Engineer: The target is an AraC-type arabinose-binding/dimerisation domain-containing protein, possibly just one domain of it. Its sequence is: MALIIKKESALAIDKKGVAMRIYNNKDQYSGASVVYQETQKGHFEEFYHSKSHFIYYIIEGNGIWYIDEQAYDVSGGDLIIIPPNSKFYYKGALKQICIVSPSWEPESEHHVRDIDWS

The starting design, a 74-residue minibinder, is: MTVEEFIAKTKEKVKDKPFAMKKLEEFIKAYEEGDKEKLMDAFNELIFAITGLILSIFSSVKEVEEFFEYLAEQ

Here is the predicted structure of the unmutated complex.
């Protein structure tokens, strides 16, 4: 059976500089979690997930992604695939889709450090 | 819903979920300290941790947004 999730039913939160609309959790669909994200400056936290790949499709904007201590320039139309256990954070003014596969669970997310933008 | 009612409902739903319970405790501490910036951050962290339980605590996703605004005005 198809699962249709309307944007009005997505959970909206702001976390570490990123405005998020979270469409699903793992109980609804275990294959992936899908989150729409917007930011003006970037993600104020370096973190990794010990289980899931994080996939970002950049809808528009420009940014620099720091993945395992290497910097990567990205812009609209680019795709970023981050394997489990890779530490990352990013800077930029961005609109993006974040897909976490398998579906995100809190116990596997690990904080490394906060990022100071001042 | 009052902040105290939110805390009580959430505690019942997360009592067997250590990660969510930790986030609830951080929310409660921020609330008791009266630190608005920490409170709003702790709320968002808690909501993120309990995405699968939202409709067992709130009547709708819109109510979560309304409660966030309510907290900001306290």

What is the site like?

Analyst: It spans strands, loops and short helical stretches, mostly within target residues 8 to 27 and 104 to 109, and mixes nonpolar and charged side chains. The starting design has no reliable placement on the target. Every structure here is predicted, and every binding verdict is computed from those structures rather than measured.

Engineer: What does I54Y do, in the binder's third helix?

Analyst: It ranks worse than the start, which remains the parent. Neither version settles into a dependable pose, so contacts cannot explain the difference.

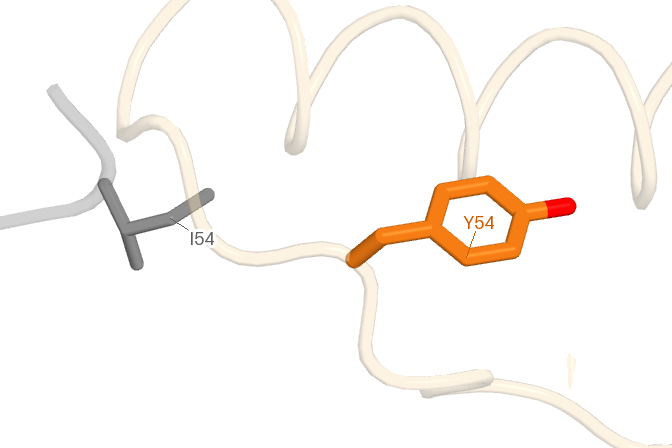
I54Y, with the old binder laid onto the new pose and the old side chain gray, the new one orange and no target residue (blue in these close-ups) near enough to draw. In every panel, a dashed line is a polar contact in that particular model; some don't hold up in repeat predictions, and the text doesn't count them.

Engineer: And F48Y, in the same helix?

Analyst: Predicted affinity rises, and this mutant becomes the parent. A defined pose appears, with Y48 lying against target I13, K15, W104 and E109 and hydrogen bonding to W104 and E109. Tyrosine adds only a hydroxyl to phenylalanine, so those bonds plausibly fix the ring in place.

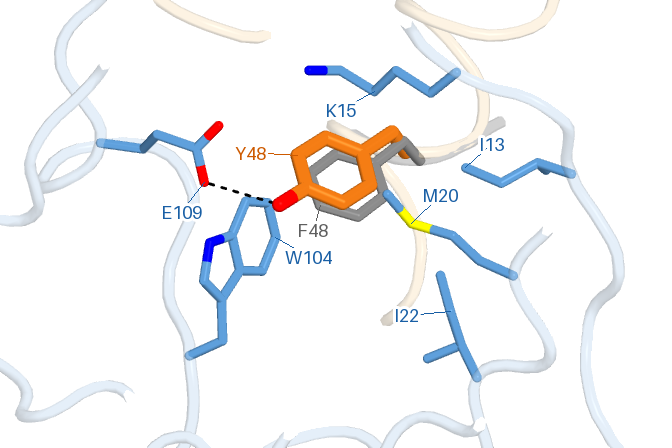
F48Y with target I13, K15, M20, I22, W104 and E109.

Engineer: How about N44R, a turn earlier?

Analyst: The calculation disfavors it, so N44 stays. The asparagine touches target D14 and hydrogen bonds to its backbone, whereas the mutant has no trustworthy pose. Arginine might seem a natural partner for aspartate, but it may be too long to keep that backbone bond.

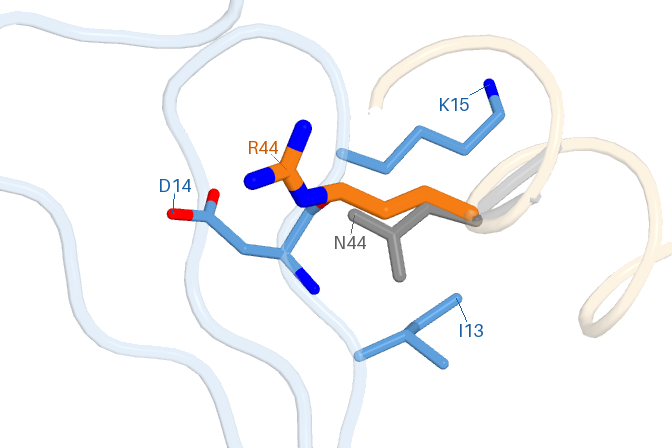
N44R, laid onto the parent's pose, with target I13, D14 and K15.

Engineer: What about F19Y, in the second helix?

Analyst: The ranking is about the same, and the parent keeps F19. Either ring rests against target P106, and the hydroxyl finds no partner.

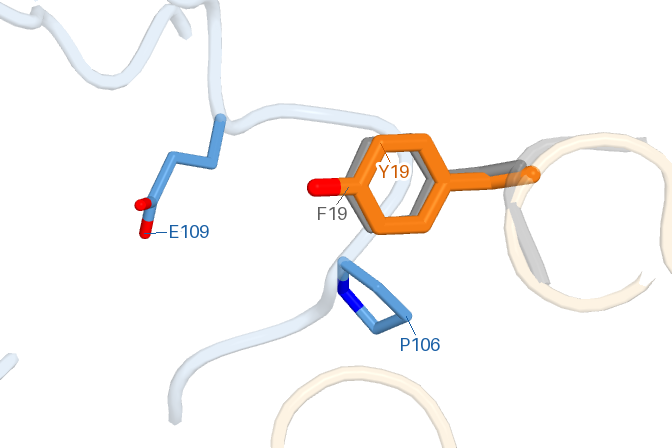
F19Y with target P106 and E109.

Engineer: What happens with E45W, in the third helix?

Analyst: It is predicted to impair binding and is dropped. Binder E45 forms a salt bridge with target K15, although it also lies near a like charge, the target's own E45. With tryptophan the pose becomes uncertain, suggesting that the bridge is worth more than relief from that repulsion.

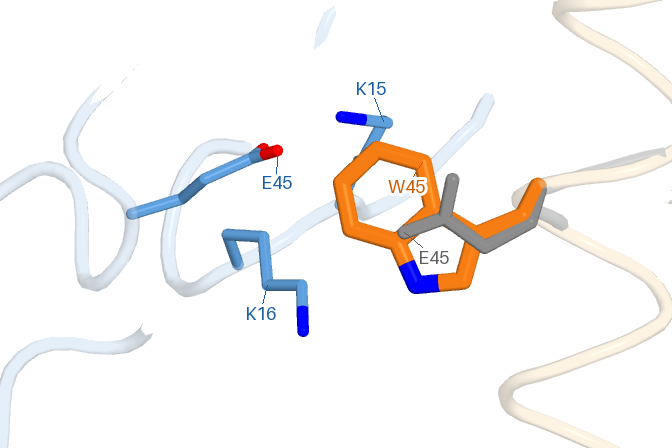
Binder E45W, laid onto the parent's pose, with target K15, K16 and E45.

Engineer: And F19N?

Analyst: Predicted affinity falls, so F19 remains. The ring's contact with target P106 gives way to an unresolved pose. A small polar amide is probably a poor cover for proline's nonpolar ring.

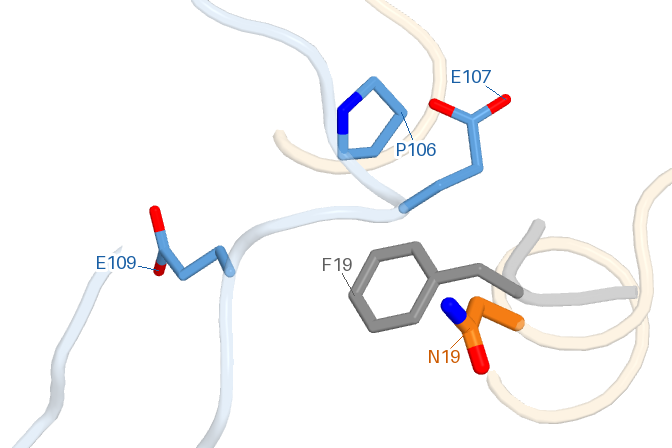
F19N with target P106, E107 and E109.

Engineer: How does T51Q fare, in the third helix?

Analyst: The calculation favors it, and it is carried forward. Threonine touches target L11, while glutamine reaches I22 and W104 instead. The longer side chain seems to fill space beside the tryptophan that binder Y48 already engages.

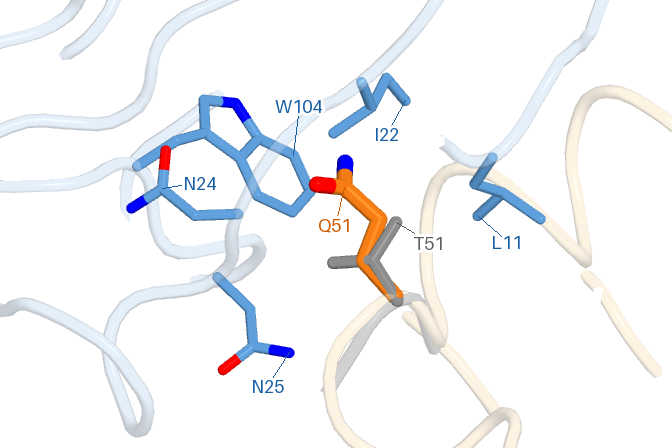
T51Q with target L11, I22, N24, N25 and W104.

Engineer: What does N44H do?

Analyst: This mutant ranks better and takes over as parent. Histidine preserves the hydrogen bond to the target D14 backbone and adds contact with I13, so a compact polar ring apparently does both jobs. Elsewhere, binder F19 gains contact with target W104 and a backbone hydrogen bond to E107, while binder V64 leaves target L11.

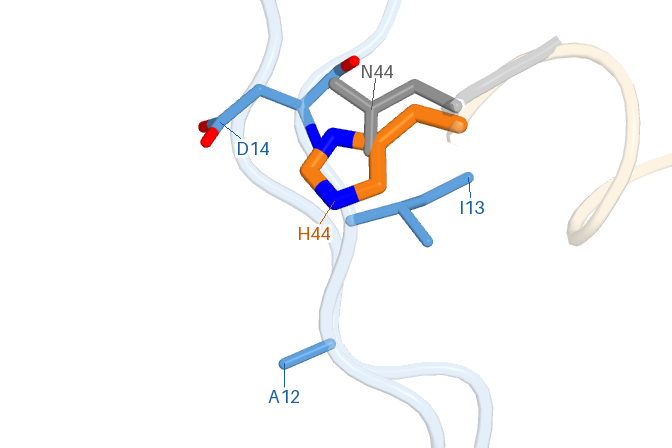
N44H with target A12, I13 and D14.

Engineer: What about K13L in the first helix, together with G52T in the third?

Analyst: The pair is predicted to improve binding, and both are kept. Binder position 13 has no consistent target contact either way. G52 only grazes target N25 and D27, whereas T52 sits against the N25, K26 and D27 loop, and binder Q51 gains a backbone hydrogen bond to N25. Filling that gap is a plausible explanation, but neither mutation is tested alone.

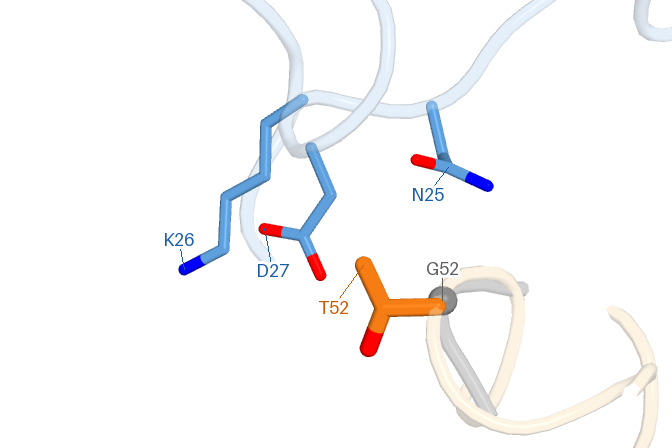
G52T with target N25, K26 and D27.

Engineer: And V61N, in the fourth helix?

Analyst: Predicted affinity falls sharply, so V61 stays. Valine contacts target S9 and L11. Asparagine touches L11 and A12 and hydrogen bonds to the A10 and A12 backbone, and binder K17 and T52 gain polar links to target D27 and N25, respectively. However, binder Y48 loses its hydrogen bond to target W104, F19 leaves W104, and E45 leaves K15. The new bonds seem to come at the expense of more valuable central contacts.

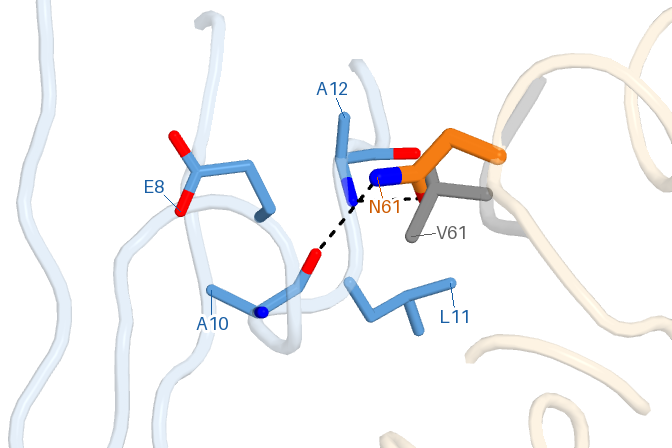
V61N, with the old binder laid onto the new pose, beside target E8, A10, L11 and A12.

Engineer: What do H44N and Y48V do together?

Analyst: They rank far worse, and neither is kept. N44 still bonds to the target D14 backbone but gives up I13. V48 touches I13 and W104, without tyrosine's hydrogen bonds or its reach to K15 and E109. Binder F19 also leaves target W104, and Q51 trades I22 for contact with N25. Losing tyrosine probably matters, though asparagine has already ranked below histidine, so both may contribute.

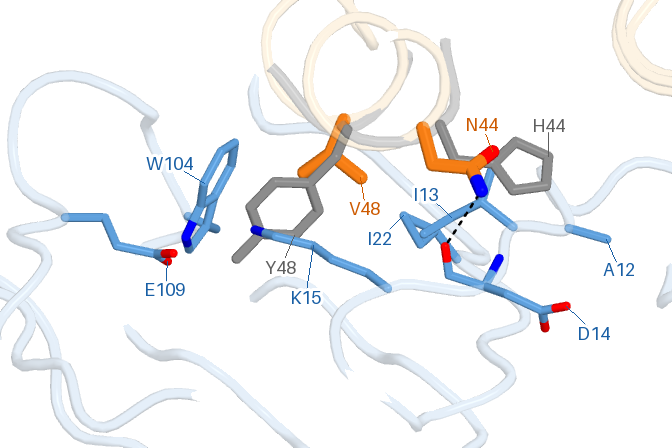
H44N and Y48V with target A12, I13, D14, K15, I22, W104 and E109.

Engineer: How about H44W?

Analyst: It is disfavored by the calculation, and H44 remains. Tryptophan covers target I13 and D14 but lacks the backbone hydrogen bond, and binder F19 loses W104. Binder E45 gains a salt bridge to target K16 while nearing the target's E45. Extra ring surface appears not to replace the bond.

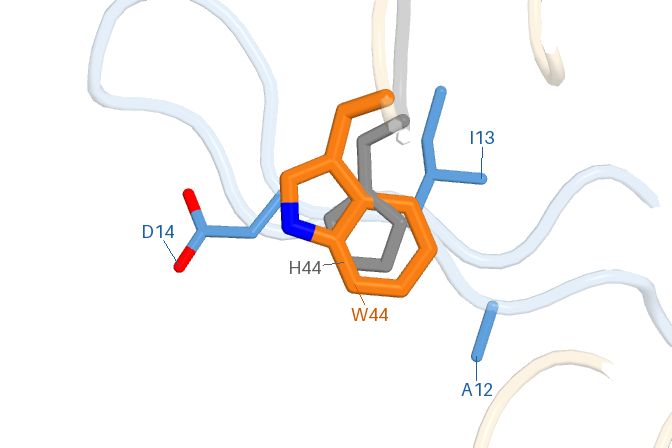
H44W with target A12, I13 and D14.

Engineer: And E45Y?

Analyst: It is predicted to impair binding severely, so the parent is unchanged. Glutamate lies against target K15, but with tyrosine the binder cannot be placed reliably. As with tryptophan, a neutral aromatic seems a poor substitute for an acid beside this lysine.

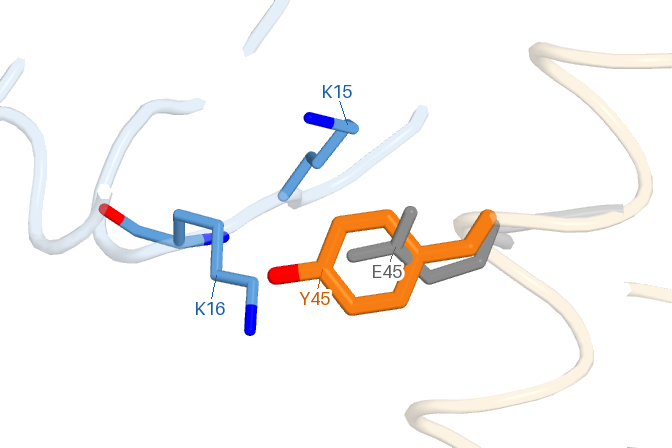
Binder E45Y, laid onto the parent's pose, with target K15 and K16.

Engineer: What about P18I, in the second helix, with Y48A?

Analyst: The calculation strongly disfavors the pair, and both are discarded. P18 only brushes target E107, while Y48 engages I13, K15, W104 and E109. The mutant has no dependable pose. Removing the tyrosine ring and hydroxyl is the likelier cause, although the effects are not separated.

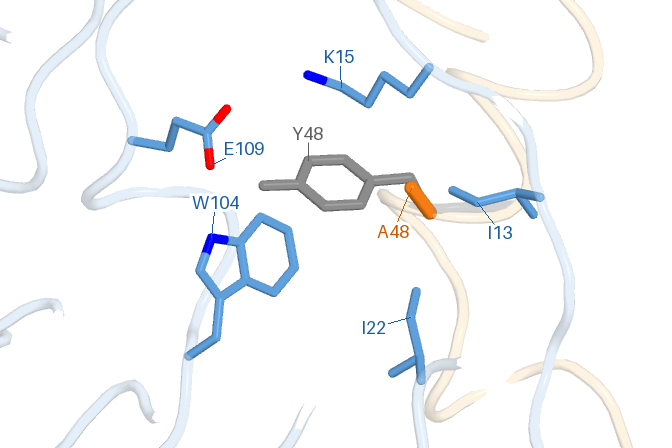
Y48A, laid onto the parent's pose, with target I13, K15, I22, W104 and E109.

Engineer: What happens with F19V plus F68K, in the fourth helix?

Analyst: Predicted affinity rises, making this the new parent. F19 contacts target W104, P106 and E109, whereas the smaller valine sits against P106 and E107. F68 has no lasting target contact, but K68 hydrogen bonds to the A12 backbone. Binder Y48 gains target I22 and V61 gains A10, while I47 and V61 lose L11. The binder may be seated better, but neither mutation can take sole credit.

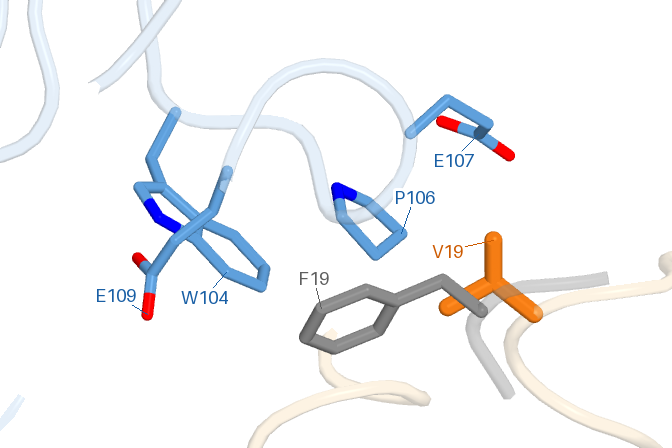
F19V with target W104, P106, E107 and E109.

Engineer: And V19Y?

Analyst: It ranks worse, so valine stays. Tyrosine keeps target P106 but loses E107, and binder Y48 slips away from I22. In this parent, a small nonpolar side chain seems to allow a closer fit than a bulky ring.

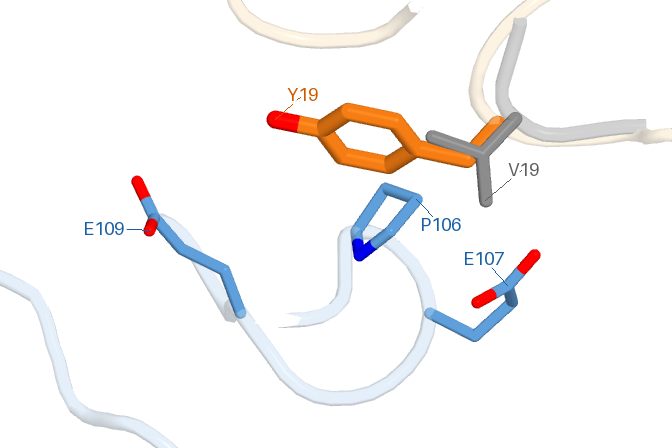
V19Y with target P106, E107 and E109.

Engineer: How does E65A do, in the fourth helix?

Analyst: Predicted affinity falls, and E65 is retained. Glutamate only skims target A12, and alanine makes no regular contact. Binder V61 loses target A10 while I47 regains L11. These small shifts do not clearly explain the result.

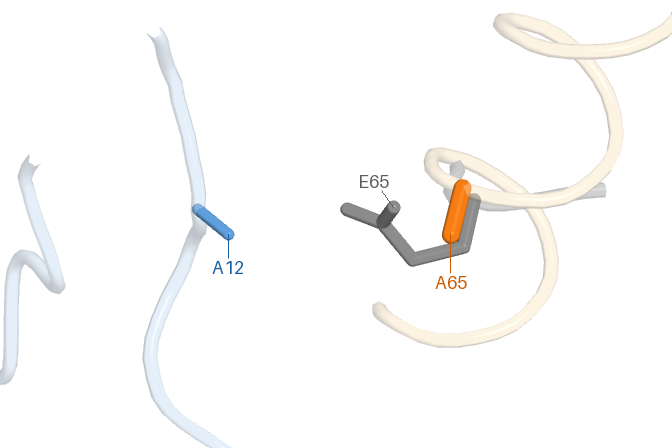
E65A with target A12.

Engineer: What about Q51R?

Analyst: Predicted affinity is essentially unchanged, so the parent keeps Q51. Arginine retains target I22, W104 and the backbone hydrogen bond to N25, and lies more closely against N25. Binder Y48 gains target M20 but loses I22 and its hydrogen bond to W104, and V61 loses A10. The gains and losses may cancel.

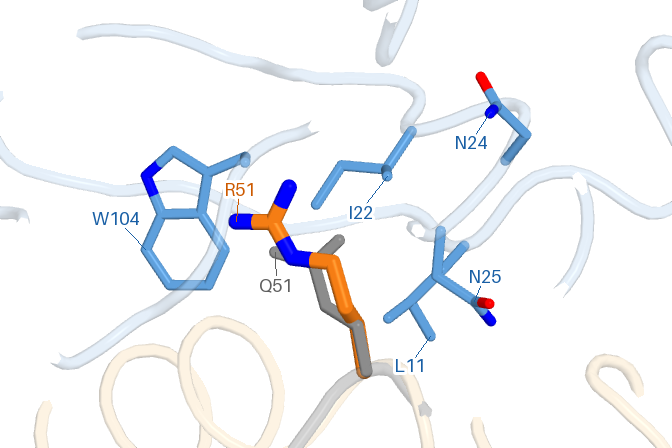
Q51R with target L11, I22, N24, N25 and W104.

Engineer: Which design is best overall?

Analyst: The one carrying K13L, F19V, N44H, F48Y, T51Q, G52T and F68K. It ranks far better than the start, and its predicted interface is confident. Its sequence is: MTVEEFIAKTKELVKDKPVAMKKLEEFIKAYEEGDKEKLMDAFHELIYAIQTLILSIFSSVKEVEEFKEYLAEQ

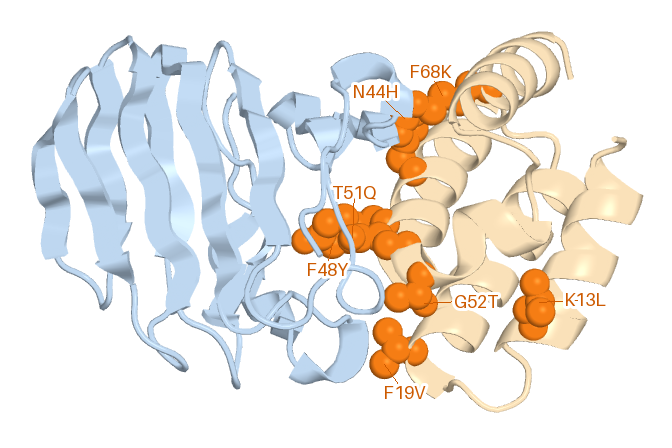
The final complex, with the target pale blue, the binder pale orange and side chains that differ from the start as orange spheres.

Engineer: So what does this target want from a binder?

Analyst: The predictions favor an interface centered on the binder's third helix. Position 48 wants tyrosine, its ring among target I13, K15, I22 and W104, with hydrogen bonds to W104 and E109. Position 44 suits a compact polar ring that touches I13 and bonds to the D14 backbone, and position 45 an acid facing K15. At 51, a long side chain such as glutamine or arginine reaches I22 and W104.

Around that center, the favored design sets valine at 19 against target P106 and E107, threonine at 52 against the N25 to D27 loop, and lysine at 68 by the A12 backbone, though each arrives in a paired change. Nonpolar binder residues I47, I54, V61 and V64 cover the target from S9 to I13, and E65 is worth keeping for reasons that remain unclear.

The calculations argue against arginine or tryptophan at 44, aromatics at 45, asparagine at 19 or 61, tyrosine in place of V19 and, probably, small residues at 48. They also suggest that extra hydrogen bonds at the edge are a poor trade when they disturb the contacts around target W104 and K15.